# Side-chain changes in a minibinder against a class II aldolase

The target was a class II aldolase from a Bacillota bacterium.

Target sequence: MKDQALREKTIEISRLTLSRGLTIGTSGNVSARCEDGVSFLITPSGMDYDAIVPDDIVEVDIDTGGRTGRRVPSIETGLHRKIYMARPDVGAIVHVHPPLATGLAVARRPLPVIADMCALAFGGQVEVAEYGTSGSTELADNVVRALGSRNAVLMANHGSIGVGNDLDQALFIGDLLEKMCLTYYFATIAGGAVAITDEAINILKSGVGRTYGQPGEG

Starting minibinder sequence: SEIDFLRQMLKENFAGVREAMIELLEELLKKAKGEQKEQVEDAIATLKRLKKELAGTDDDVEISRIAREMAKAAPVIKTAKEEQAEAAANN

Predicted starting complex, target first:
């Protein structure tokens, strides 16, 4: 089967979104760019993640939107496709409806850079994409615009998206976003959150003055 | 790996959040009475128990479970703050 291992990994990551509490039932969707860079793989619409087998994963051509496979892909397929078109560096996308990130999305409040890891992982403030109906071109355009060069975005009245260079990173980003929303919720209760300055963000992203691991390892 | 590095930063962040929650709950405990006192004491005990669990795992599923347990303290804090603020305003 074409891309057998990547199909298996896509299913594995989808199941992990359930076990990490990022989604319920069949909501949410996961995709990965194929190695050839021509197409991406995406979860089917409305199937129980425990029932999905590799043949149920749908292949979609990035340039044309043409679909290959026996299943109807996620209604958010157009959204995933537009991200891959706008961001050649993105190898995987995780879209979920976790309670805390969705709470910010409903409130239409961005997640500020409240900790060093927000700068390192997301690349900046996590913005809220303007509202659009599920499956619409408008929603896809709004998401691409709000995502920018960052690795996470909230979707007004909907949920969240994490992206990465592979499925492991995309899942980790989506999961980290929910956990940082917990930190933000607590900070709000404790009297308000204070964002890290743009200067600090730039220093963190450059790596200057930061040492991790053993000396001399490179 | 980069994920391993970010996971350790997250664990340190959650350790700090846990301690900040405990400090706030201990402050609320000074004025807490009756049911509020019991709820605040229970939240503190849970948060203190989670210290060893968080330090002892690198499993993201387990870290997610710990995060959800920590999150249960948030409504206790919110409710106690609101009740104490209401009582002060009525004086």
């Amino acid at each position: 089967m074409k891309d057998q291992a990547l199909r298996e990994k896509t299913i594995e990551i989808s199941r992990l979104t359930l076990s990490r509490g990022l989604t319920i039932g069949t909501s949410g969707n996961v995709s990965a760019r194929c190695e050839d860079g021509v197409s991406f793989l995406i979860t089917p619409s409305g199937m129980d993640y425990d029932a999905i087998v590799p043949d149920d994963i749908v292949e979609v051509d990035i340039d044309t939107g043409g679909r290959t496979g026996r299943r109807v892909p996620s209604i958010e397929t157009g959204l995933h496709r537009k991200i891959y078109m706008a961001r050649p560096d993105v190898g995987a996308i995780v879209h979920v409806h976790p309670p805390l990130a969705t709470g910010l999305a409903v409130a239409r409040r961005p997640l500020p850079v409240i900790a060093d890891m927000c700068a390192l992982a997301f690349g900046g403030q996590v913005e809220v994409a303007e509202y659009g109906t599920s499956g619409s071109t408008e929603l896809a355009d709004n998401v691409v615009r709000a995502l920018g060069s960052r690795n996470a975005v909230l979707m007004a009245n909907h949920g969240s998206i994490g992206v990465g260079n592979d499925l492991d990173q995309a899942l980790f980003i989506g999961d980290l976003l929910e956990k940082m929303c917990l930190t933000y919720y607590f900070a709000t209760i404790a009297g308000g959150a204070v964002a890290i300055t743009d200067e600090a963000i730039n220093i963190l992203k450059s790596g200057v003055g930061r040492t991790y691991g053993q000396p001399g390892e490179g | 790996s980069e994920i391993d590095f970010l996971r350790q930063m997250l664990k340190e962040n959650f350790a700090g959040v846990r301690e900040a929650m405990i400090e706030l709950l201990e402050e609320l405990l000074k004025k807490a009475k009756g049911e509020q006192k019991e709820q605040v004491e229970d939240a503190i005990a849970t948060l203190k128990r989670l210290k060893k669990e968080l330090a002892g795992t690198d499993d993201d599923v387990e870290i997610s479970r710990i995060a959800r347990e920590m999150a249960k303290a948030a409504p206790v804090i919110k409710t106690a703050k609101e009740e104490q603020a209401e009582a002060a305003a009525n004086n």

All structures and effects on binding reported here came from computation, not from experiment.

## 1. p.Ile77Val

With p.Ile77Val in the binder's third helix, predicted affinity fell sharply. In the starting design, the initial reference, Ile77 rested against target Phe186 and Ile189. The candidate could not be placed reliably on the target. Valine is one carbon smaller and may have left this hydrophobic patch underfilled.

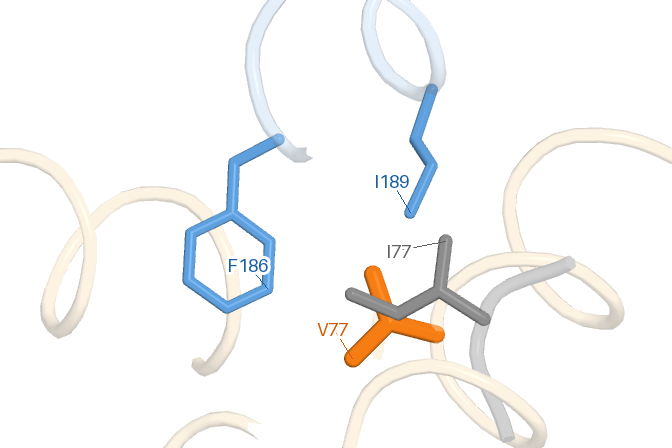
The p.Ile77Val change beside target Phe186 and Ile189, with the old side chain gray, the new one orange and target residues blue. In every panel, a dashed line is a polar contact in that particular model; the discussion ignores those that don't recur across predictions.

## 2. p.Arg7Gln

The candidate bearing p.Arg7Gln in helix 1 underperformed the reference in silico. Binder Arg7 had lain against target Phe172, whereas no dependable complex emerged with glutamine. Arginine offers an aromatic ring both a long aliphatic stem and a flat cationic tip, which the shorter, neutral glutamine probably could not replace.

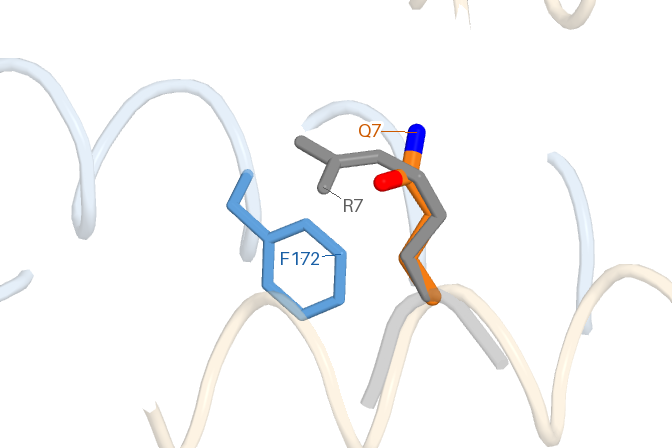
The p.Arg7Gln change near target Phe172.

## 3. p.Asp60Tyr

By the model, p.Asp60Tyr in helix 3 made the binder much less likely to bind. Binder Asp60 had formed a salt bridge with target Arg20. Tyrosine removed the negative charge and added a bulky ring. Either could have contributed, since the candidate's position on the target was too uncertain to interpret.

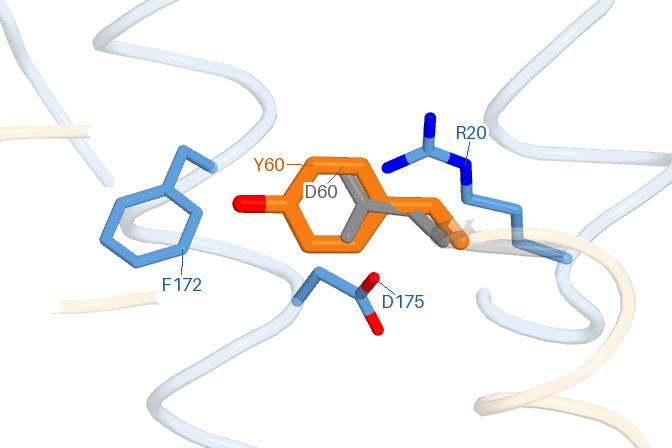
The p.Asp60Tyr change among target Arg20, Phe172 and Asp175.

## 4. p.Met9Ser, p.Ser64Glu and p.Ile77Ala

Combining p.Met9Ser in helix 1 with p.Ser64Glu and p.Ile77Ala in helix 3 gave a candidate that ranked far worse. In the reference, binder Met9 covered target Asp116, Met117 and Leu120; Ser64 touched target Arg20 and hydrogen-bonded to Lys179; and Ile77 met target Phe186 and Ile189.

No trustworthy binding mode remained. The changes at positions 9 and 77 removed hydrophobic surface, while Glu64 may have been crowded or repelled by target Asp175. Their separate contributions were unresolved.

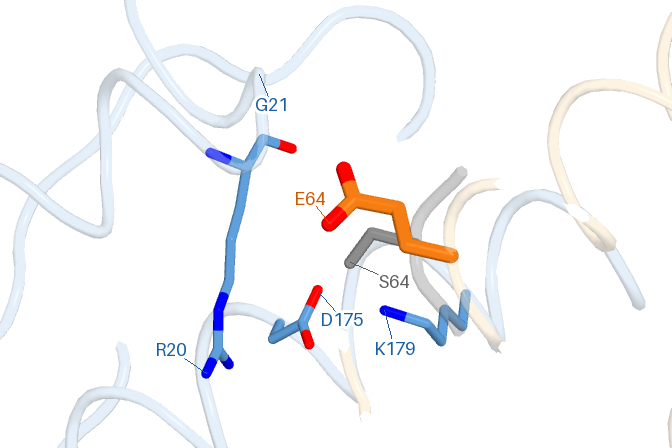
The p.Ser64Glu change with target Arg20, Gly21, Asp175 and Lys179.

## 5. p.Leu6Phe

Predicted affinity fell when p.Leu6Phe was introduced into helix 1. Binder Leu6 had nestled among target Leu120, Ala121 and Phe172, but the model found no convincing arrangement for the candidate. Phenylalanine preserved the hydrophobic character, so its larger, rigid ring was the likelier difficulty.

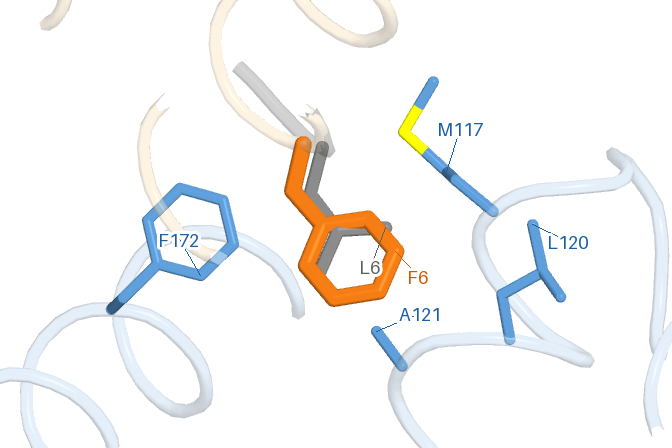
The p.Leu6Phe change amid target Met117, Leu120, Ala121 and Phe172.

## 6. p.Ala20Trp

The helix 1 change p.Ala20Trp ranked far worse than the reference. The methyl group of binder Ala20 had sat directly against target Phe186, suggesting little room for an indole ring. Crowding was plausible but could not be confirmed, because the modelled complex was unreliable.

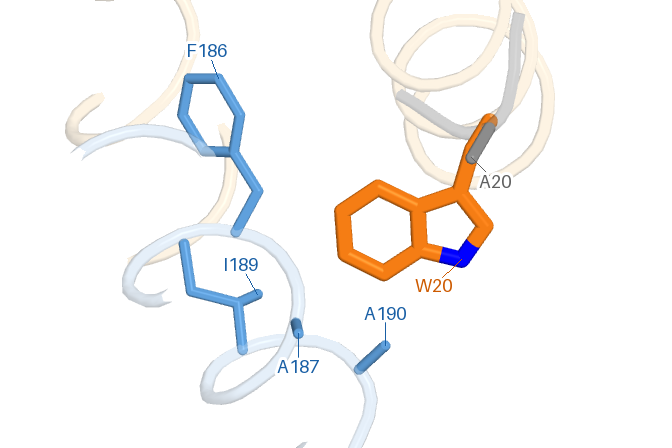
The p.Ala20Trp change facing target Phe186, Ala187, Ile189 and Ala190.

## 7. p.Glu2Lys

Predicted affinity rose substantially with p.Glu2Lys, at the start of helix 1, and this candidate became the reference. Both glutamate and lysine only grazed target Leu120 and Gln169, so the contacts did not explain the gain. One possibility was that a positive charge better suited a region of the target that included Asp116 and Asp168.

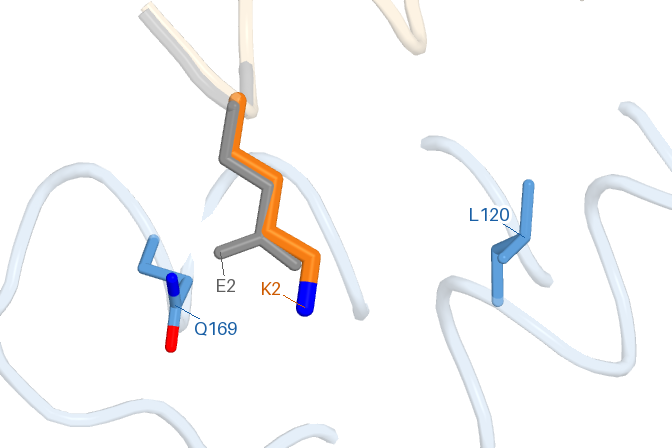
The p.Glu2Lys change near target Leu120 and Gln169.

## 8. p.Leu10Ile

The modelled interface deteriorated markedly with p.Leu10Ile in helix 1. Binder Leu10 had contacted target Met117, Leu176 and Lys179. Isoleucine kept these partners and also reached Phe172, so no lost contact accounted for the result. Because isoleucine branches next to the backbone, it may have fitted less comfortably or been less favorable for the helix.

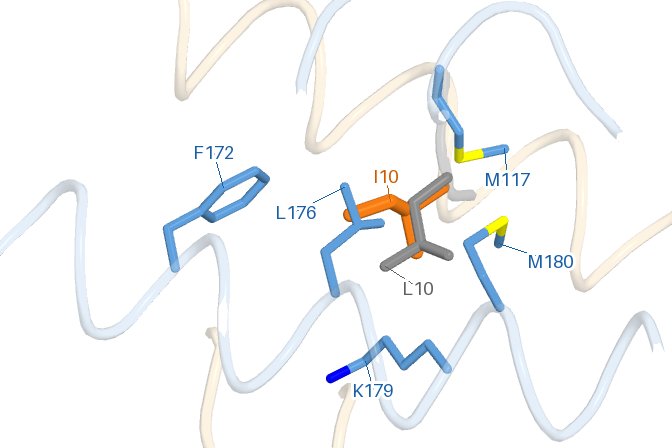
The p.Leu10Ile change surrounded by target Met117, Phe172, Leu176, Lys179 and Met180.

## 9. p.Asn13Asp

The p.Asn13Asp change in helix 1 left the ranking essentially unaltered and was not retained. Like binder Asn13, aspartate touched target Met117 and hydrogen-bonded to Thr183. The two side chains have nearly the same shape and both can accept a hydrogen bond, which apparently mattered more here than charge.

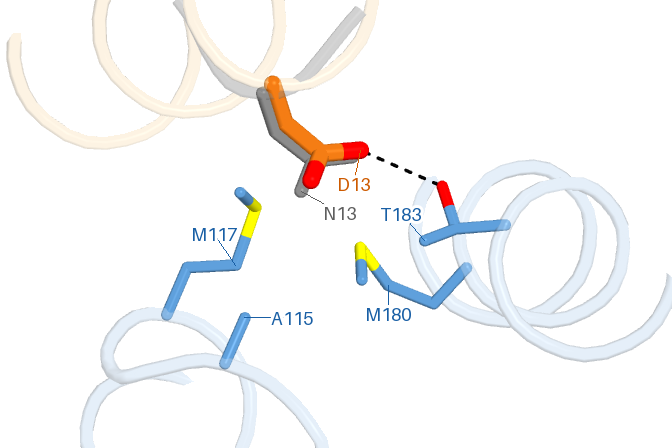
The p.Asn13Asp change with target Ala115, Met117, Met180 and Thr183.

## 10. p.Leu10Ile, p.Phe14Met and p.Lys78Arg

A candidate joining p.Leu10Ile and p.Phe14Met in helix 1 with p.Lys78Arg in helix 3 underperformed heavily in silico. Binder Leu10 and Phe14 had shared target Lys179, with Phe14 also meeting Leu182, while Lys78 merely brushed target Tyr185 and Ile189. The new side chains could not be located with confidence at the interface. Since p.Leu10Ile had been very unfavorable alone, the result said little about the other changes.

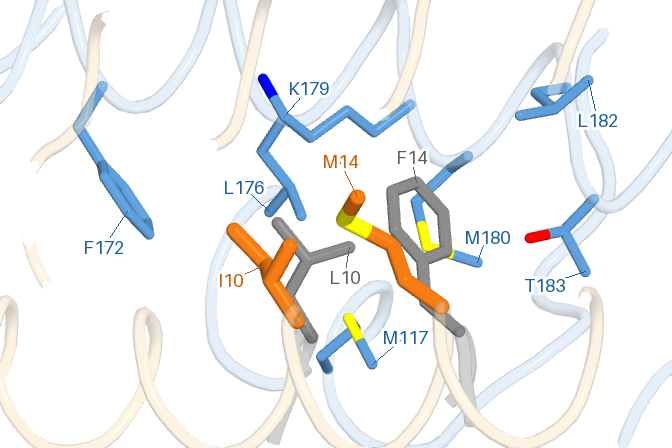
The p.Leu10Ile and p.Phe14Met changes with target Met117, Phe172, Leu176, Lys179, Met180, Leu182 and Thr183.

## 11. p.Met9Ile

With p.Met9Ile in helix 1, the binder was far less likely to bind, by the model. Binder Met9 had spanned target Asp116, Met117 and Leu120, whereas isoleucine retained only Met117. A new contact between binder Ala71 and target Leu182 did not compensate. The site appeared to need methionine's long, flexible reach, which the serine of candidate 4 also lacked.

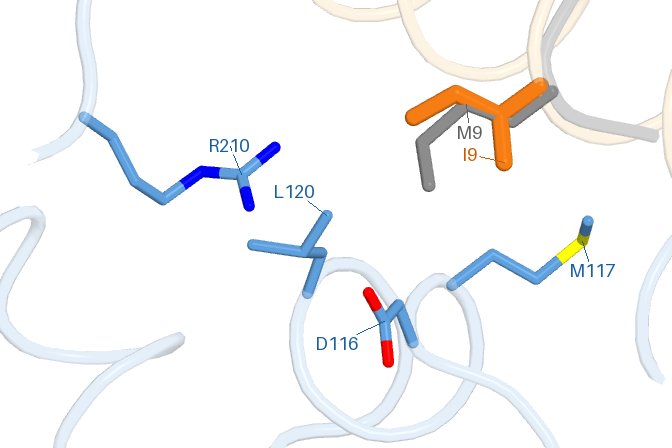
The p.Met9Ile change beside target Asp116, Met117, Leu120 and Arg210.

## 12. p.Lys2Glu, p.Phe14Leu and p.Asp60Thr

Together, p.Lys2Glu and p.Phe14Leu in helix 1 and p.Asp60Thr in helix 3 caused a steep fall in predicted affinity. Binder Lys2 had been marginal to the interface, Phe14 had lain against target Lys179 and Leu182, and Asp60 had paired with target Arg20.

The candidate yielded no credible bound structure. It reversed the favorable change at position 2, removed an aromatic ring and gave up the charge needed for the salt bridge, so no single cause could be assigned.

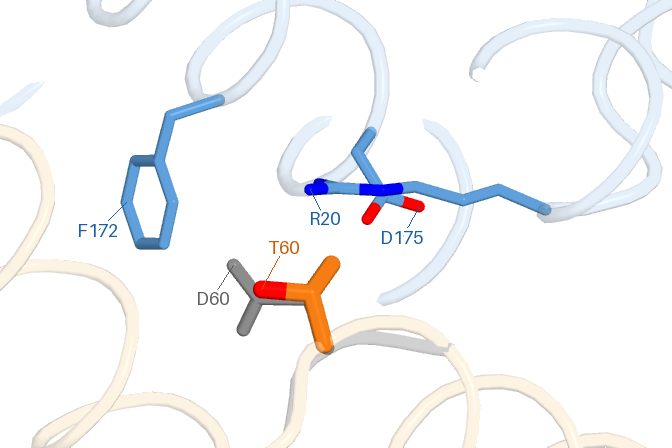
The p.Asp60Thr change near target Arg20, Phe172 and Asp175, with the candidate superimposed on the earlier design's pose.

## 13. p.Ser64Thr, p.Arg68Ile and p.Lys81Arg

The helix 3 changes p.Ser64Thr, p.Arg68Ile and p.Lys81Arg collectively ranked far worse. In the reference, binder Ser64 hydrogen-bonded to target Lys179, Arg68 skimmed target Arg20 and Gly21, and Lys81 hydrogen-bonded to the backbone of target Ile189.

How the candidate sat on the target was uncertain. Threonine and arginine could still form hydrogen bonds in principle, but with altered geometry, and isoleucine's side chain could not. Adding β-branched residues may also have strained the helix. None of these changes was tested alone.

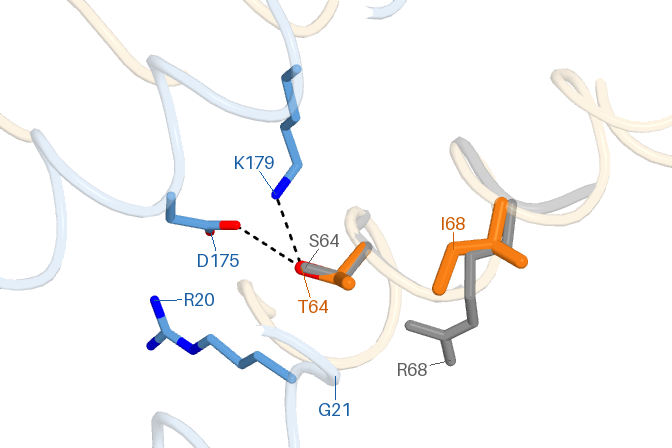
The p.Ser64Thr and p.Arg68Ile changes with target Arg20, Gly21, Asp175 and Lys179.

## 14. p.Glu26Lys, p.Val61Thr and p.Ala67Ser

The modelled interface improved greatly with p.Glu26Lys in helix 1 plus p.Val61Thr and p.Ala67Ser in helix 3, and this candidate became the reference. Binder Val61 had scarcely reached target Ser19 and Arg20; threonine settled against both and hydrogen-bonded to Arg20. Binder Ala67 had lightly touched target Leu182, whereas serine contacted Lys179. Binder Asp60 also gained a contact with target Phe172, while position 26 had no lasting target partner before or after.

Small hydroxyl-bearing side chains plausibly suited this polar region, although the gain could be credited only to the combination.

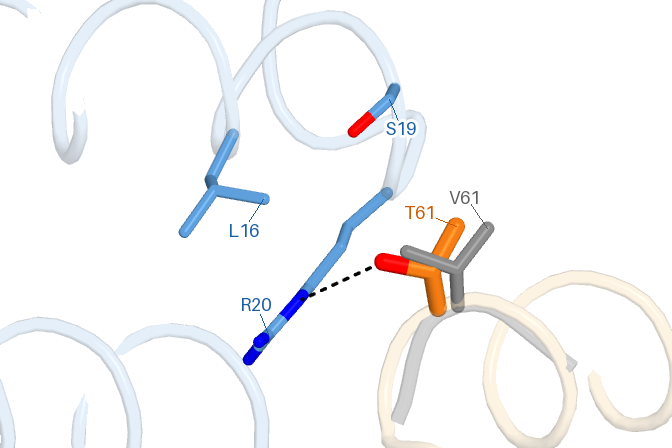
The p.Val61Thr change alongside target Leu16, Ser19 and Arg20.

## 15. p.Thr46Ser

The candidate with p.Thr46Ser in helix 2 performed about as well as the reference in silico and was not adopted. Neither threonine nor serine engaged the target consistently, in keeping with a neutral, conservative change away from the interface. Elsewhere, binder Leu24 picked up a contact with target Ala190, without evident benefit.

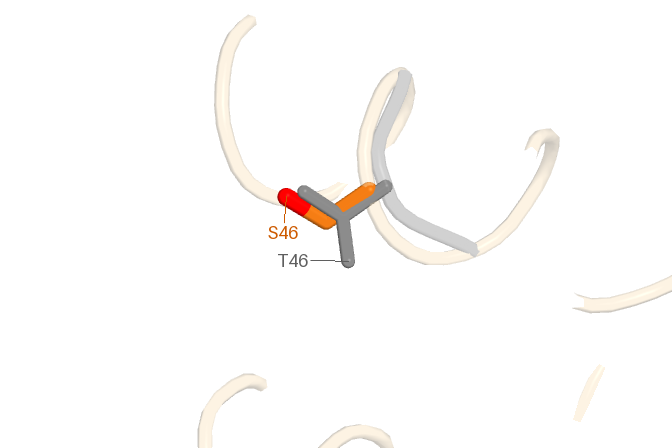
The p.Thr46Ser change, with no target residue near enough to be shown.

## 16. p.Met21Leu

Predicted affinity declined with p.Met21Leu in helix 1. Leucine still touched target Phe186, as binder Met21 had, but its neighbors were affected. Binder Ala20 and Leu24 lost contact with Phe186, and binder Phe14 with target Leu182, although binder Ala74 newly reached Phe186. The branched leucine may have disturbed a cluster that flexible methionine accommodated.

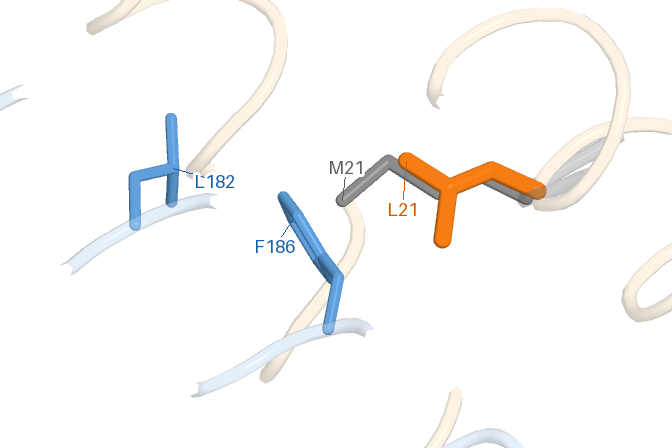
The p.Met21Leu change near target Leu182 and Phe186.

## 17. p.Ala74Leu

With p.Ala74Leu in helix 3, the candidate outperformed the reference in silico and replaced it. Binder Ala74 had contacted only target Tyr185. Leucine kept that partner and extended to Leu182, Phe186 and Ile189, probably filling hydrophobic space that alanine had left open.

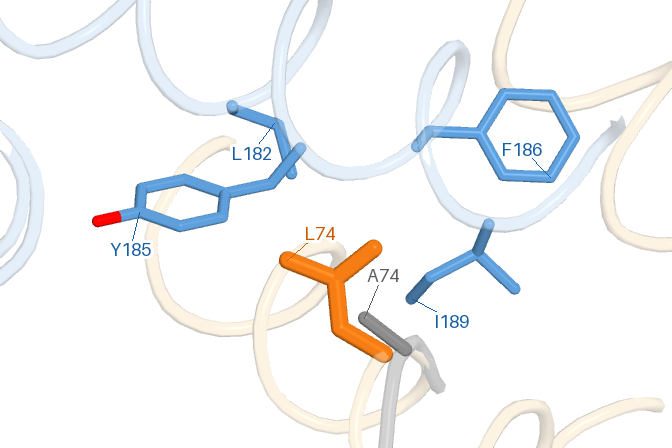
The p.Ala74Leu change among target Leu182, Tyr185, Phe186 and Ile189.

## Resulting design and preferences of the target

Candidate 17 was the best design overall. It carried p.Glu2Lys, p.Glu26Lys, p.Val61Thr, p.Ala67Ser and p.Ala74Leu, ranked far better than the starting design and had a confidently predicted interface.

Final minibinder sequence: SKIDFLRQMLKENFAGVREAMIELLKELLKKAKGEQKEQVEDAIATLKRLKKELAGTDDDTEISRISREMAKALPVIKTAKEEQAEAAANN

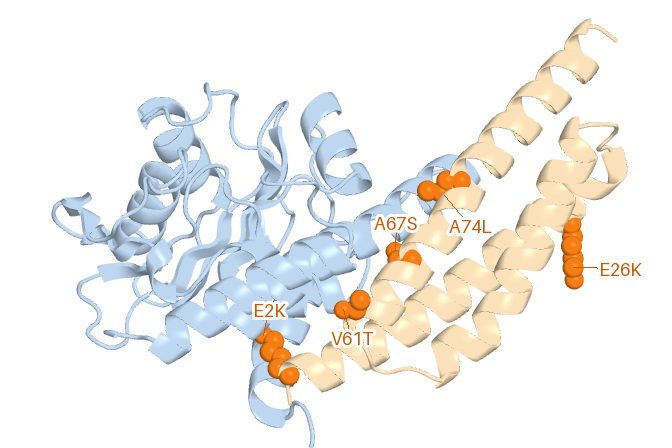
The complete final complex, with the target pale blue, the binder pale orange and side chains differing from the start as orange spheres.

The predictions favored closely fitted hydrophobic side chains along helix 1. Binder Leu6, Met9 and Leu10 covered the patch formed by target Met117, Leu120, Phe172 and Leu176, and each ranked above the hydrophobic alternative tried. Arginine was preferred to glutamine at binder position 7, against target Phe172, while position 13 accepted asparagine or aspartate as a partner for target Thr183. Lysine was strongly preferred to glutamate at position 2; in the final model it hydrogen-bonded to the backbone of target Leu120 and touched Tyr212.

The hydrophobic surface of target Leu182, Tyr185, Phe186 and Ile189 was met by binder Phe14, Val17, Ala20, Met21, Leu24, Met70, Leu74 and Ile77. Here the predictions favored a small residue at position 20, flexible methionine at 21, and ample aliphatic bulk at 74 and 77.

Around target Arg20, Asp175 and Lys179, the best-ranked designs offered polar groups: a carboxylate at binder position 60 and small hydroxyl-bearing residues at 61 and 64, although the latter two were varied only in combination. Binder Arg68 and Lys81 added hydrogen bonds to the backbone of target Arg20 and Ile189, respectively.

The predictions argued against large rings at binder positions 6, 20 and 60, β-branching at 9 and 10, shortening at 7 and 77, and giving up the salt bridge to target Arg20.